# A nanobody against a DUF86 domain-containing protein

The target is a bacterial DUF86 domain-containing protein, or possibly one domain of it. The site is a largely helical surface where nonpolar side chains lie among charged and polar ones. Every structure and binding outcome described here was computed, and none was measured.

Target sequence: MKDYKIFLRHILTEAEVLERNSVNLRYDDFINNEILCRAFIRSLEIIGEAVKNIPDNIKEKYSDVEWKKLAGMRDKLIHHYFGIDYEMIWDAINRKIPQLKIQVERMIEKES

Starting nanobody (VHH) sequence: EVQLVESGGGLVQAGGSLRLSCVASGISIEFDLLAWYRQPPGNERDWVATILASLTFYADSVKGRFTVSRDNAKNTLYLQMNSLEPEDTATYYCWDNVNRIWGQGTLVTVSS

Structure prediction before any mutation:
């Protein structure tokens, strides 16, 4: 087994968690649920850290994935001066994560 | 039929331990945000602990004494309660945030 495939599985698990817990979630319910917000931020951070462990040659092979944006997402979720960027988290969960899940599932199948 | 069923409650002396179980049927809980709540006699339902994948969160009053966990193979949520105090006396409920369902509850009585 290639070592980096473990990190792909971590990404997939966190993506599934985020999708599952955002089904039928309204924005107002999200921003008013502190525990859910903290959990979502942590899942996104885990994805970003796992991405840093994916080799550059693999990232180049699958260049349709936004590797740099995913790795930098942790730094953008909590602004130094403004606190939590709820709209960025919301956009990531509803747009970027579903796409990432599909991309990672494909990568896992092809790299078997 | 979708349901959550708690068990493991009972009478225990202060300083003792109990392990509560919450078995899910009709749904898989692997990726769901799950929580334990408790309702002390004559009071409202209070949050106790939350689990989402590997992430756990606890109310200040139980931190260090209670541990929430999950066994995906058994589709079961657990609450390990140590160093129990009379103030922990309550009916304990499990909650699935995705499906918005409660269990029926299990009574824990802690005697001095």
């Amino acid at each position: 087994m290639k070592d980096y495939k473990i990190f792909l599985r971590h990404i997939l698990t966190e993506a599934e968690v985020l999708e599952r817990n955002s089904v039928n979630l309204r924005y107002d319910d999200f921003i008013n649920n502190e525990i859910l917000c903290r959990a979502f931020i942590r899942s996104l951070e885990i994805i970003g850290e796992a991405v840093k462990n994916i080799p550059d040659n693999i990232k180049e092979k699958y260049s349709d994935v936004e590797w740099k944006k995913l790795a930098g997402m942790r730094d953008k979720l909590i602004h130094h001066y403004f606190g939590i960027d709820y709209e960025m988290i919301w956009d990531a969960i509803n747009r970027k994560i579903p796409q990432l899940k599909i991309q990672v599932e494909r990568m896992i199948e092809k790299e078997s | 039929e979708v349901q959550l069923v708690e068990s493991g409650g009972g009478l225990v002396q202060a300083g003792g331990s109990l392990r509560l179980s919450c078995v899910a049927s009709g749904i898989s809980i692997e990726f769901d945000l799950l929580a334990w709540y408790r309702q002390p006699p004559g009071n409202e339902r209070d949050w106790v602990a939350t689990i989402l994948a590997s992430l756990t969160f606890y109310a200040d009053s139980v931190k260090g004494r209670f541990t929430v966990s999950r066994d995906n193979a058994k589709n079961t949520l657990y609450l390990q309660m140590n160093s129990l105090e009379p103030e922990d006396t309550a009916t304990y409920y499990c909650w699935d945030n995705v499906n918005r369902i409660w269990g029926q509850g299990t009574l824990v009585t802690v005697s001095s």

Residues are numbered sequentially along each chain, not by an antibody scheme. The nanobody's CDR1 initially met target residues E16, V17, R20, N21 and L36, while CDR2 covered V17, I35, R38, A39 and R42. Framework W47 lay against target I35, and CDR3 reached R20 and N21.

All mutations were in the nanobody. Each mutant was compared with its parent, the best design up to that point.

## CDR3 and CDR1 around target R20

The first mutation, V98E, replaced a CDR3 valine that rested against target R20 and N21. It was predicted to destabilize the complex severely, and no reliable binding arrangement emerged. Although glutamate can pair with arginine, the spot probably suited a compact nonpolar group better than a longer, charged one.

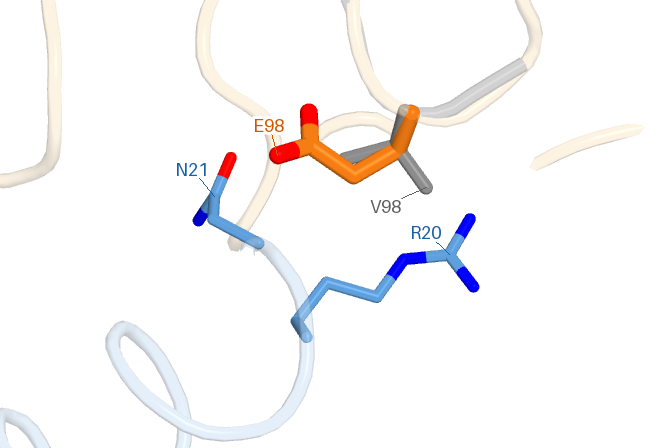
V98E laid onto the parent's pose near target R20 and N21, with the old side chain in gray, the new one in orange and target residues in blue. Each close-up shows one of several predicted models, with close polar atoms joined by dashes; the discussion ignores those that don't recur across predictions.

F31Y added a hydroxyl to a CDR1 ring that lay against target E16, V17 and R20. Predicted binding was essentially unchanged, so the parent stayed. Tyrosine kept the V17 and R20 contacts and a backbone hydrogen bond to N21, and formed a hydrogen bond to E16. That bond may only have replaced similar bonds with water.

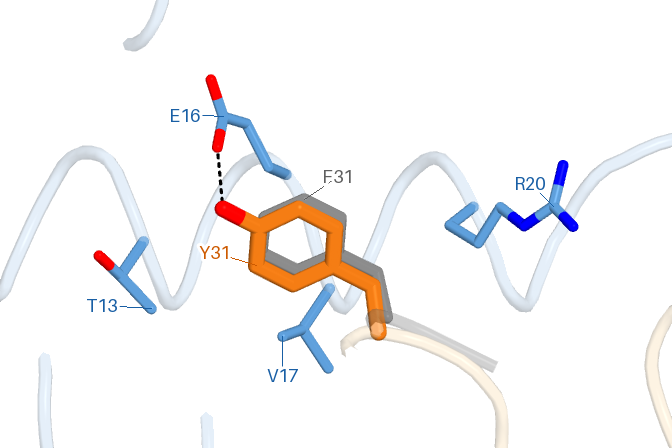
F31Y beside target T13, E16, V17 and R20.

## CDR2 near target R42

In CDR2, L55 touched target A39 and R42, and L55F exchanged it for an aromatic ring. The calculation showed no clear preference, and leucine was retained. Phenylalanine kept R42 and reached I46 in place of A39, apparently trading one nonpolar contact for another of similar value.

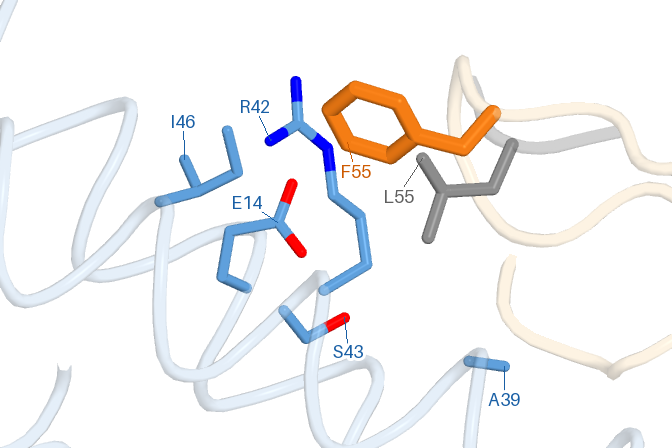
L55F with target E14, A39, R42, S43 and I46.

## CDR3 against target R20 and N21

V98M put a flexible, uncharged side chain where valine met target R20 and N21. Predicted affinity decreased sharply, and the mutant could not be placed on the target with confidence. Since methionine and glutamate both failed, charge alone seemed an insufficient explanation. Valine's short, branched shape may have mattered.

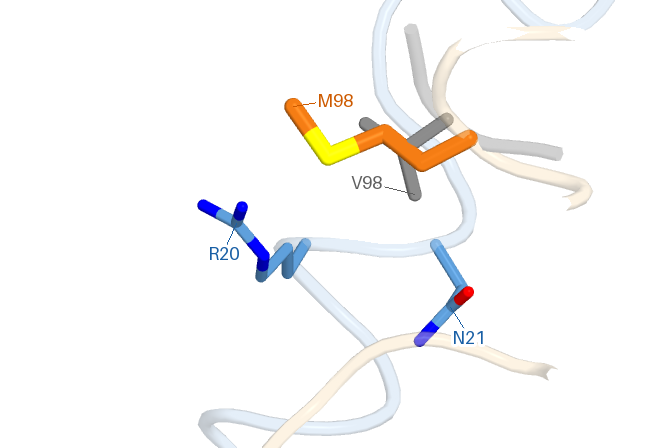
V98M next to target R20 and N21.

## CDR2 between target V17 and A39

L52R introduced a positive charge at a CDR2 leucine that bridged target V17 and A39. This was strongly disfavored by the calculation, which found no dependable pose. A charged group between these nonpolar residues would probably lose contact with water without gaining a partner.

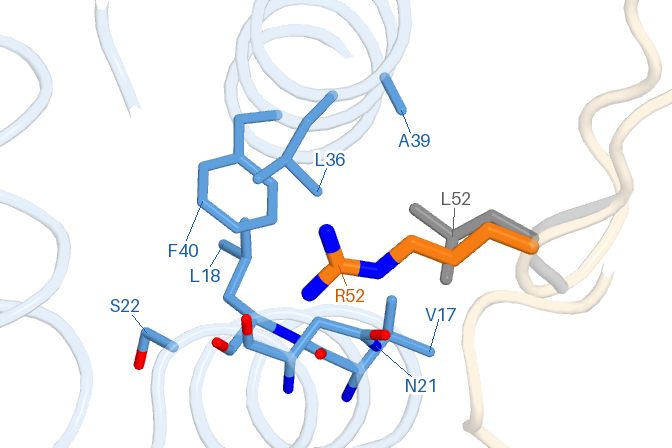
L52R laid onto the parent's pose among target V17, L18, N21, S22, L36, A39 and F40.

L52D placed a short, negative side chain at the same leucine between target V17 and A39. It was expected to hurt badly, and its binding mode was also uncertain. The rejection of both charges suggested that the patch needed nonpolar cover.

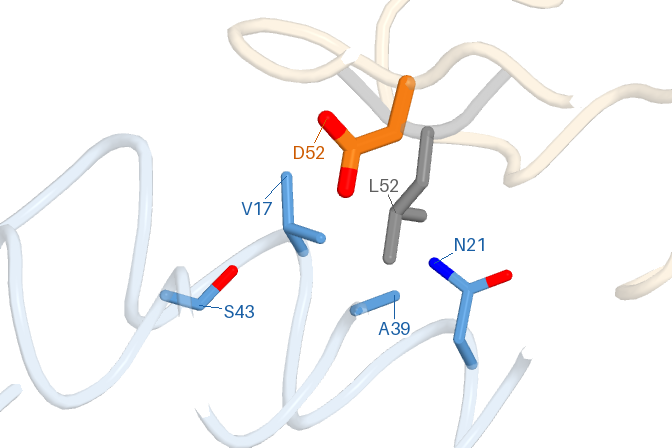
L52D with target V17, N21, A39 and S43.

## CDR1 along the target helices

L33 in CDR1 touched target L36 and hydrogen-bonded to N21 through its backbone. The mutation L33Y was predicted to stabilize the complex, and this mutant became the parent. Tyrosine preserved the backbone bond and lay against I35 instead of L36, while nanobody A53 took over the V17 contact from L52. The broad ring may have covered the nonpolar surface better, though the neighboring shifts could also have contributed.

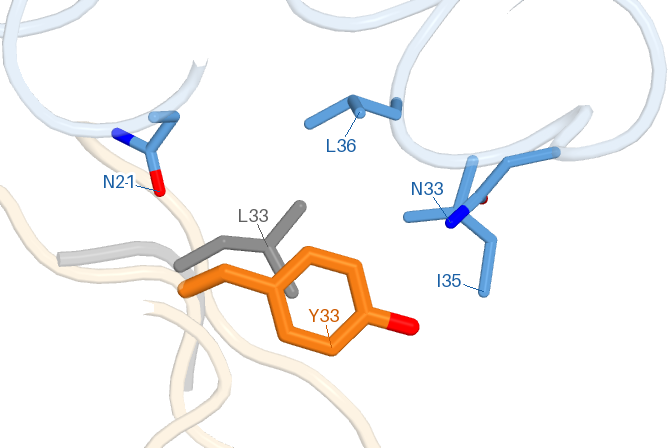
L33Y near target N21, N33, I35 and L36.

F31Y was then tested in the Y33 parent, where phenylalanine touched target T13 as well as E16, V17 and R20. Predicted affinity again stayed about level, and the mutation was not kept. Tyrosine lost T13 but held the other contacts and the backbone bond to N21, while nanobody Y33 gained L36. In neither background did the hydroxyl appear to offer anything useful.

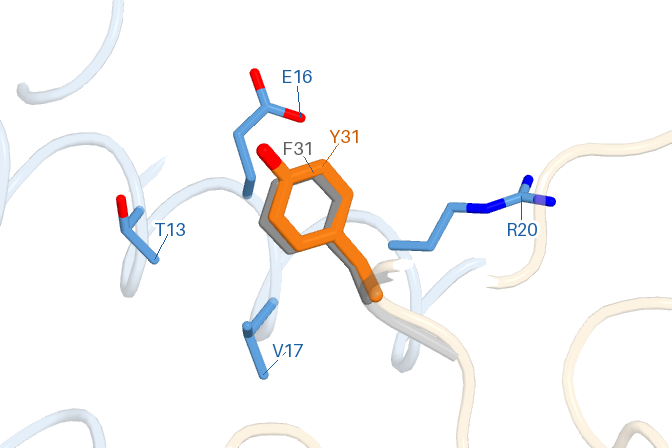
F31Y in the Y33 background, with target T13, E16, V17 and R20.

## CDR2 across target I35 to R42

L52N substituted a neutral amide of similar size for the leucine, which now rested on target A39. Predicted binding was greatly reduced, with no well-defined complex. Together with arginine and aspartate, this suggested that polarity itself was unwelcome here, even without a charge.

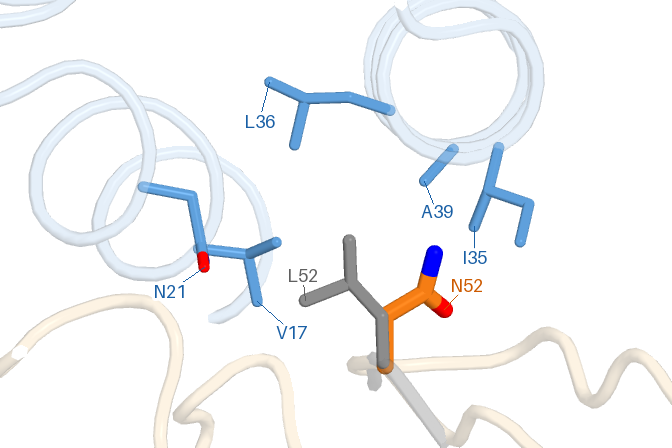
L52N laid onto the parent's pose near target V17, N21, I35, L36 and A39.

F57I removed a CDR2 ring that lay across target I35 and R38. The calculation disfavored it. Isoleucine still reached both residues, and nanobody L52 regained V17, but L55 lost R42. A flat ring probably covered I35 and the arginine's long side chain more fully than a smaller, branched group could.

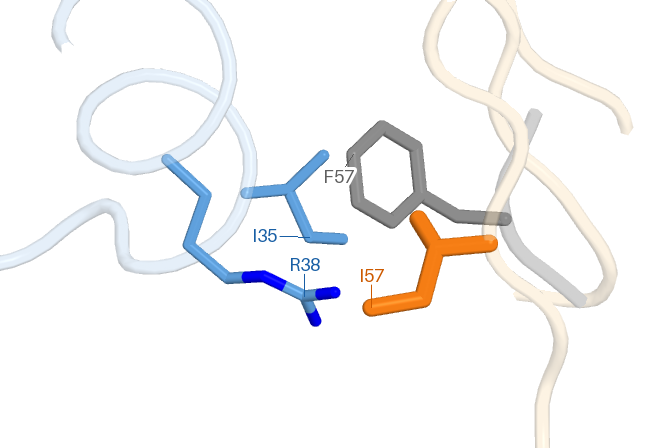
F57I against target I35 and R38.

L55E placed an acid where leucine touched target A39 and R42. It was expected neither to help nor to hurt appreciably, so the parent was unchanged. Glutamate lay along R42 and formed a salt bridge with it, but gave up A39. Elsewhere, nanobody Y33 gained L36, L52 gained V17 and F57 gained A39. The position seemed tolerant, perhaps because it was exposed enough for water to compete with the salt bridge.

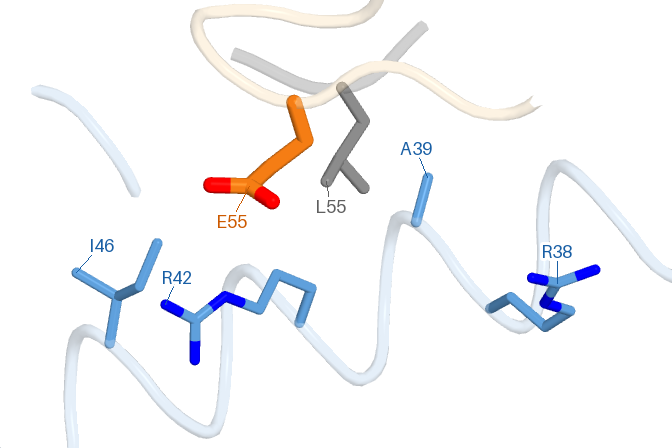
L55E with target R38, A39, R42 and I46.

F57S reduced the ring on target I35 and R38 to a small polar side chain. A large decrease in affinity was predicted. Serine lost I35 and only grazed R38. The order of phenylalanine, then isoleucine, then serine was consistent with a need for broad nonpolar coverage.

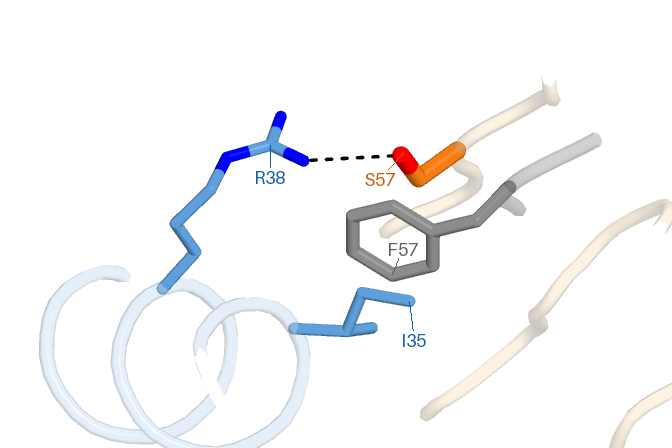
F57S near target I35 and R38.

## CDR1 and its CDR2 neighbors

One mutant combined D32Y and F57V. In its parent, CDR1 D32 formed a salt bridge with target R20, and F57 covered I35 and R38. The pair was predicted to destabilize the complex heavily, and no credible pose was obtained. Loss of the charge pair and loss of the ring were both plausible causes, but their effects could not be separated.

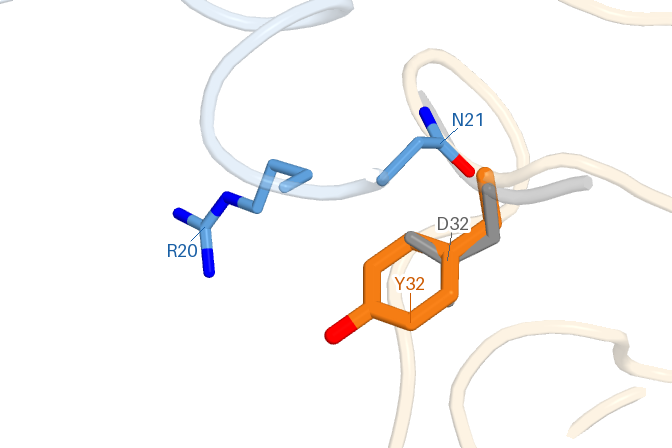
D32Y, from the double mutant, beside target R20 and N21.

F31L and A53G together shrank two side chains near target V17. F31 had touched T13, E16, V17 and R20, and CDR2 A53 had touched V17. Predicted binding improved, and both mutations were carried into the new parent.

Leucine kept only R20 and the backbone bond to N21, and glycine merely brushed V17. However, nanobody Y33 gained L36, L52 gained V17 and F57 gained A39. Less bulk may have let the loops settle more closely, but L55E had produced the same gains without benefit, so these contacts did not fully explain the result. Neither mutation could be credited alone.

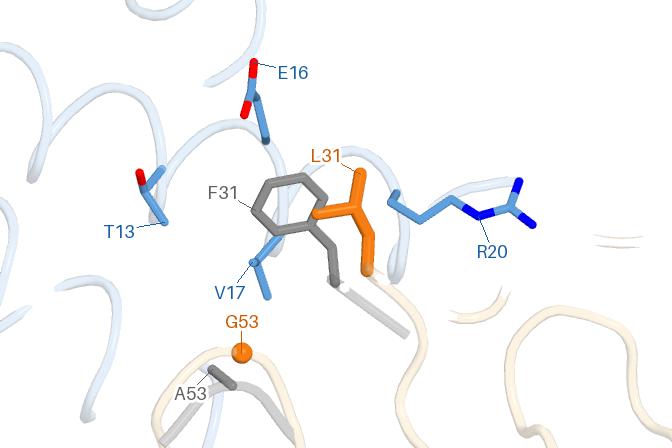
F31L and A53G with target T13, E16, V17 and R20.

D32S, on its own, removed the carboxylate that paired with target R20. The calculation strongly disfavored the change. Serine made only faint contact with R20 and N21, and nanobody V98 also lost R20. The salt bridge may therefore have both attracted the arginine and held it in place for CDR3.

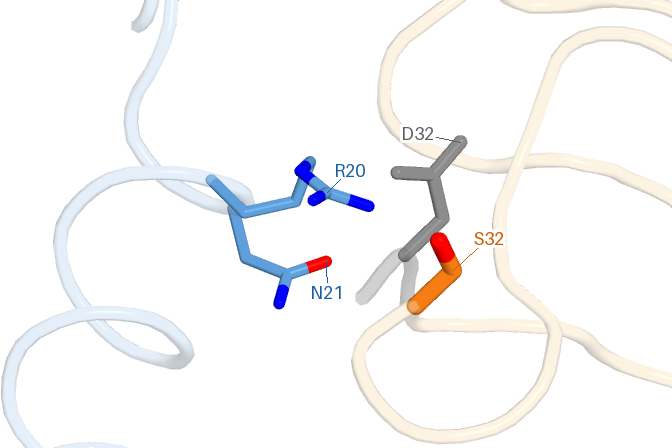
D32S near target R20 and N21.

## CDR3 and CDR2 on either side of target N21

S54Q and V98L were made together. CDR2 S54 had only skimmed target E14, while V98 sat against R20 and N21. The combination was expected to hurt considerably. Glutamine found no lasting partner, and leucine kept R20 but touched V23 instead of N21. Earlier results at position 98 made leucine a suspect, although a contribution from S54Q could not be excluded.

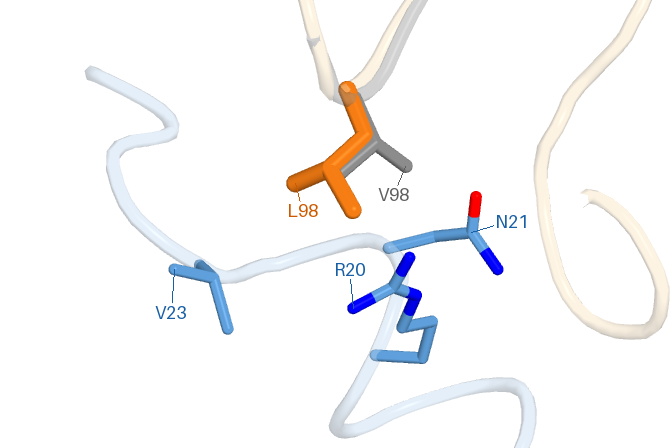
V98L, from the double mutant, with target R20, N21 and V23.

V98F set a ring in the valine's place against target R20 and N21. Predicted affinity decreased. Phenylalanine likewise touched R20 and V23, and a salt bridge between the parent's CDR3 R100 and target D29 was lost. Larger residues apparently could not reproduce valine's fit against N21. Size alone did not set the penalty, however, since methionine had cost more in an earlier parent.

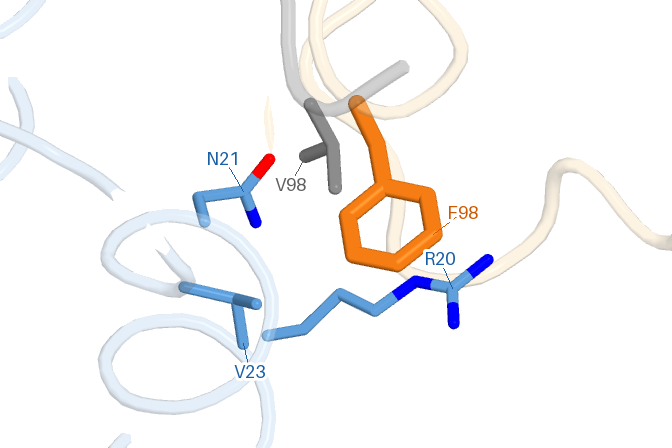
V98F with target R20, N21 and V23.

L52M altered the CDR2 leucine, which by then contacted target V17, N21, A39 and F40. The calculation favored it, and methionine was kept. It touched the same residues, so no new partner accounted for the gain. Unlike arginine, aspartate and asparagine, it preserved the nonpolar character, and its flexible chain may have fitted the pocket more closely.

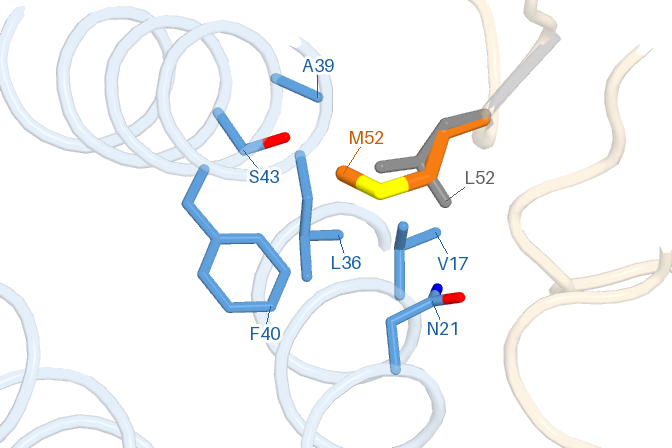
L52M among target V17, N21, L36, A39, F40 and S43.

## The resulting interface

The best design carried F31L, L33Y, L52M and A53G. Its predicted binding was much better than that of the starting nanobody, and its interface was modelled with confidence.

Best design sequence: EVQLVESGGGLVQAGGSLRLSCVASGISIELDYLAWYRQPPGNERDWVATIMGSLTFYADSVKGRFTVSRDNAKNTLYLQMNSLEPEDTATYYCWDNVNRIWGQGTLVTVSS

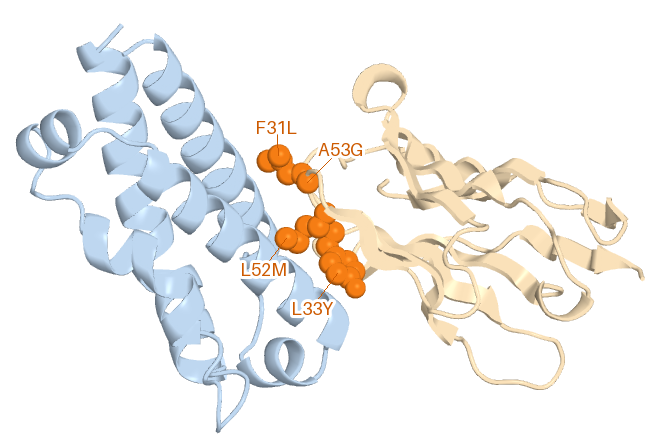
The whole final complex, with the target in pale blue, the nanobody in pale orange and side chains that differ from the start as orange spheres.

## What this target wants from a binder

The predictions favored a nonpolar core. Nanobody position 52 did best with methionine against target V17, N21, A39 and F40, and tolerated none of the charged or polar residues tried. Aromatic rings were preferred at 33, over target I35 and L36, and at 57, over I35, R38 and A39. Smaller residues at 57 were disfavored. Nanobody W47 and T50 also touched I35 but were never varied.

Beside that core, the predictions favored an acid at nanobody position 32 to pair with target R20, and a compact valine at 98 against R20 and N21. Removing that acid or enlarging that valine was costly in every mutant tried. The backbone hydrogen bonds from nanobody positions 31 and 33 to target N21 persisted in the best design, which also had an untested salt bridge from R100 to target D29.

Position 55 accepted leucine, phenylalanine or glutamate about equally, and leucine at 31 with glycine at 53 was favored as a pair. Extra polar bonds to target E16 or R42 brought no predicted gain. Overall, the predictions favored keeping the R20 salt bridge and refining the nonpolar fit, while avoiding polarity at 52, lost ring surface at 57 and added bulk at 98.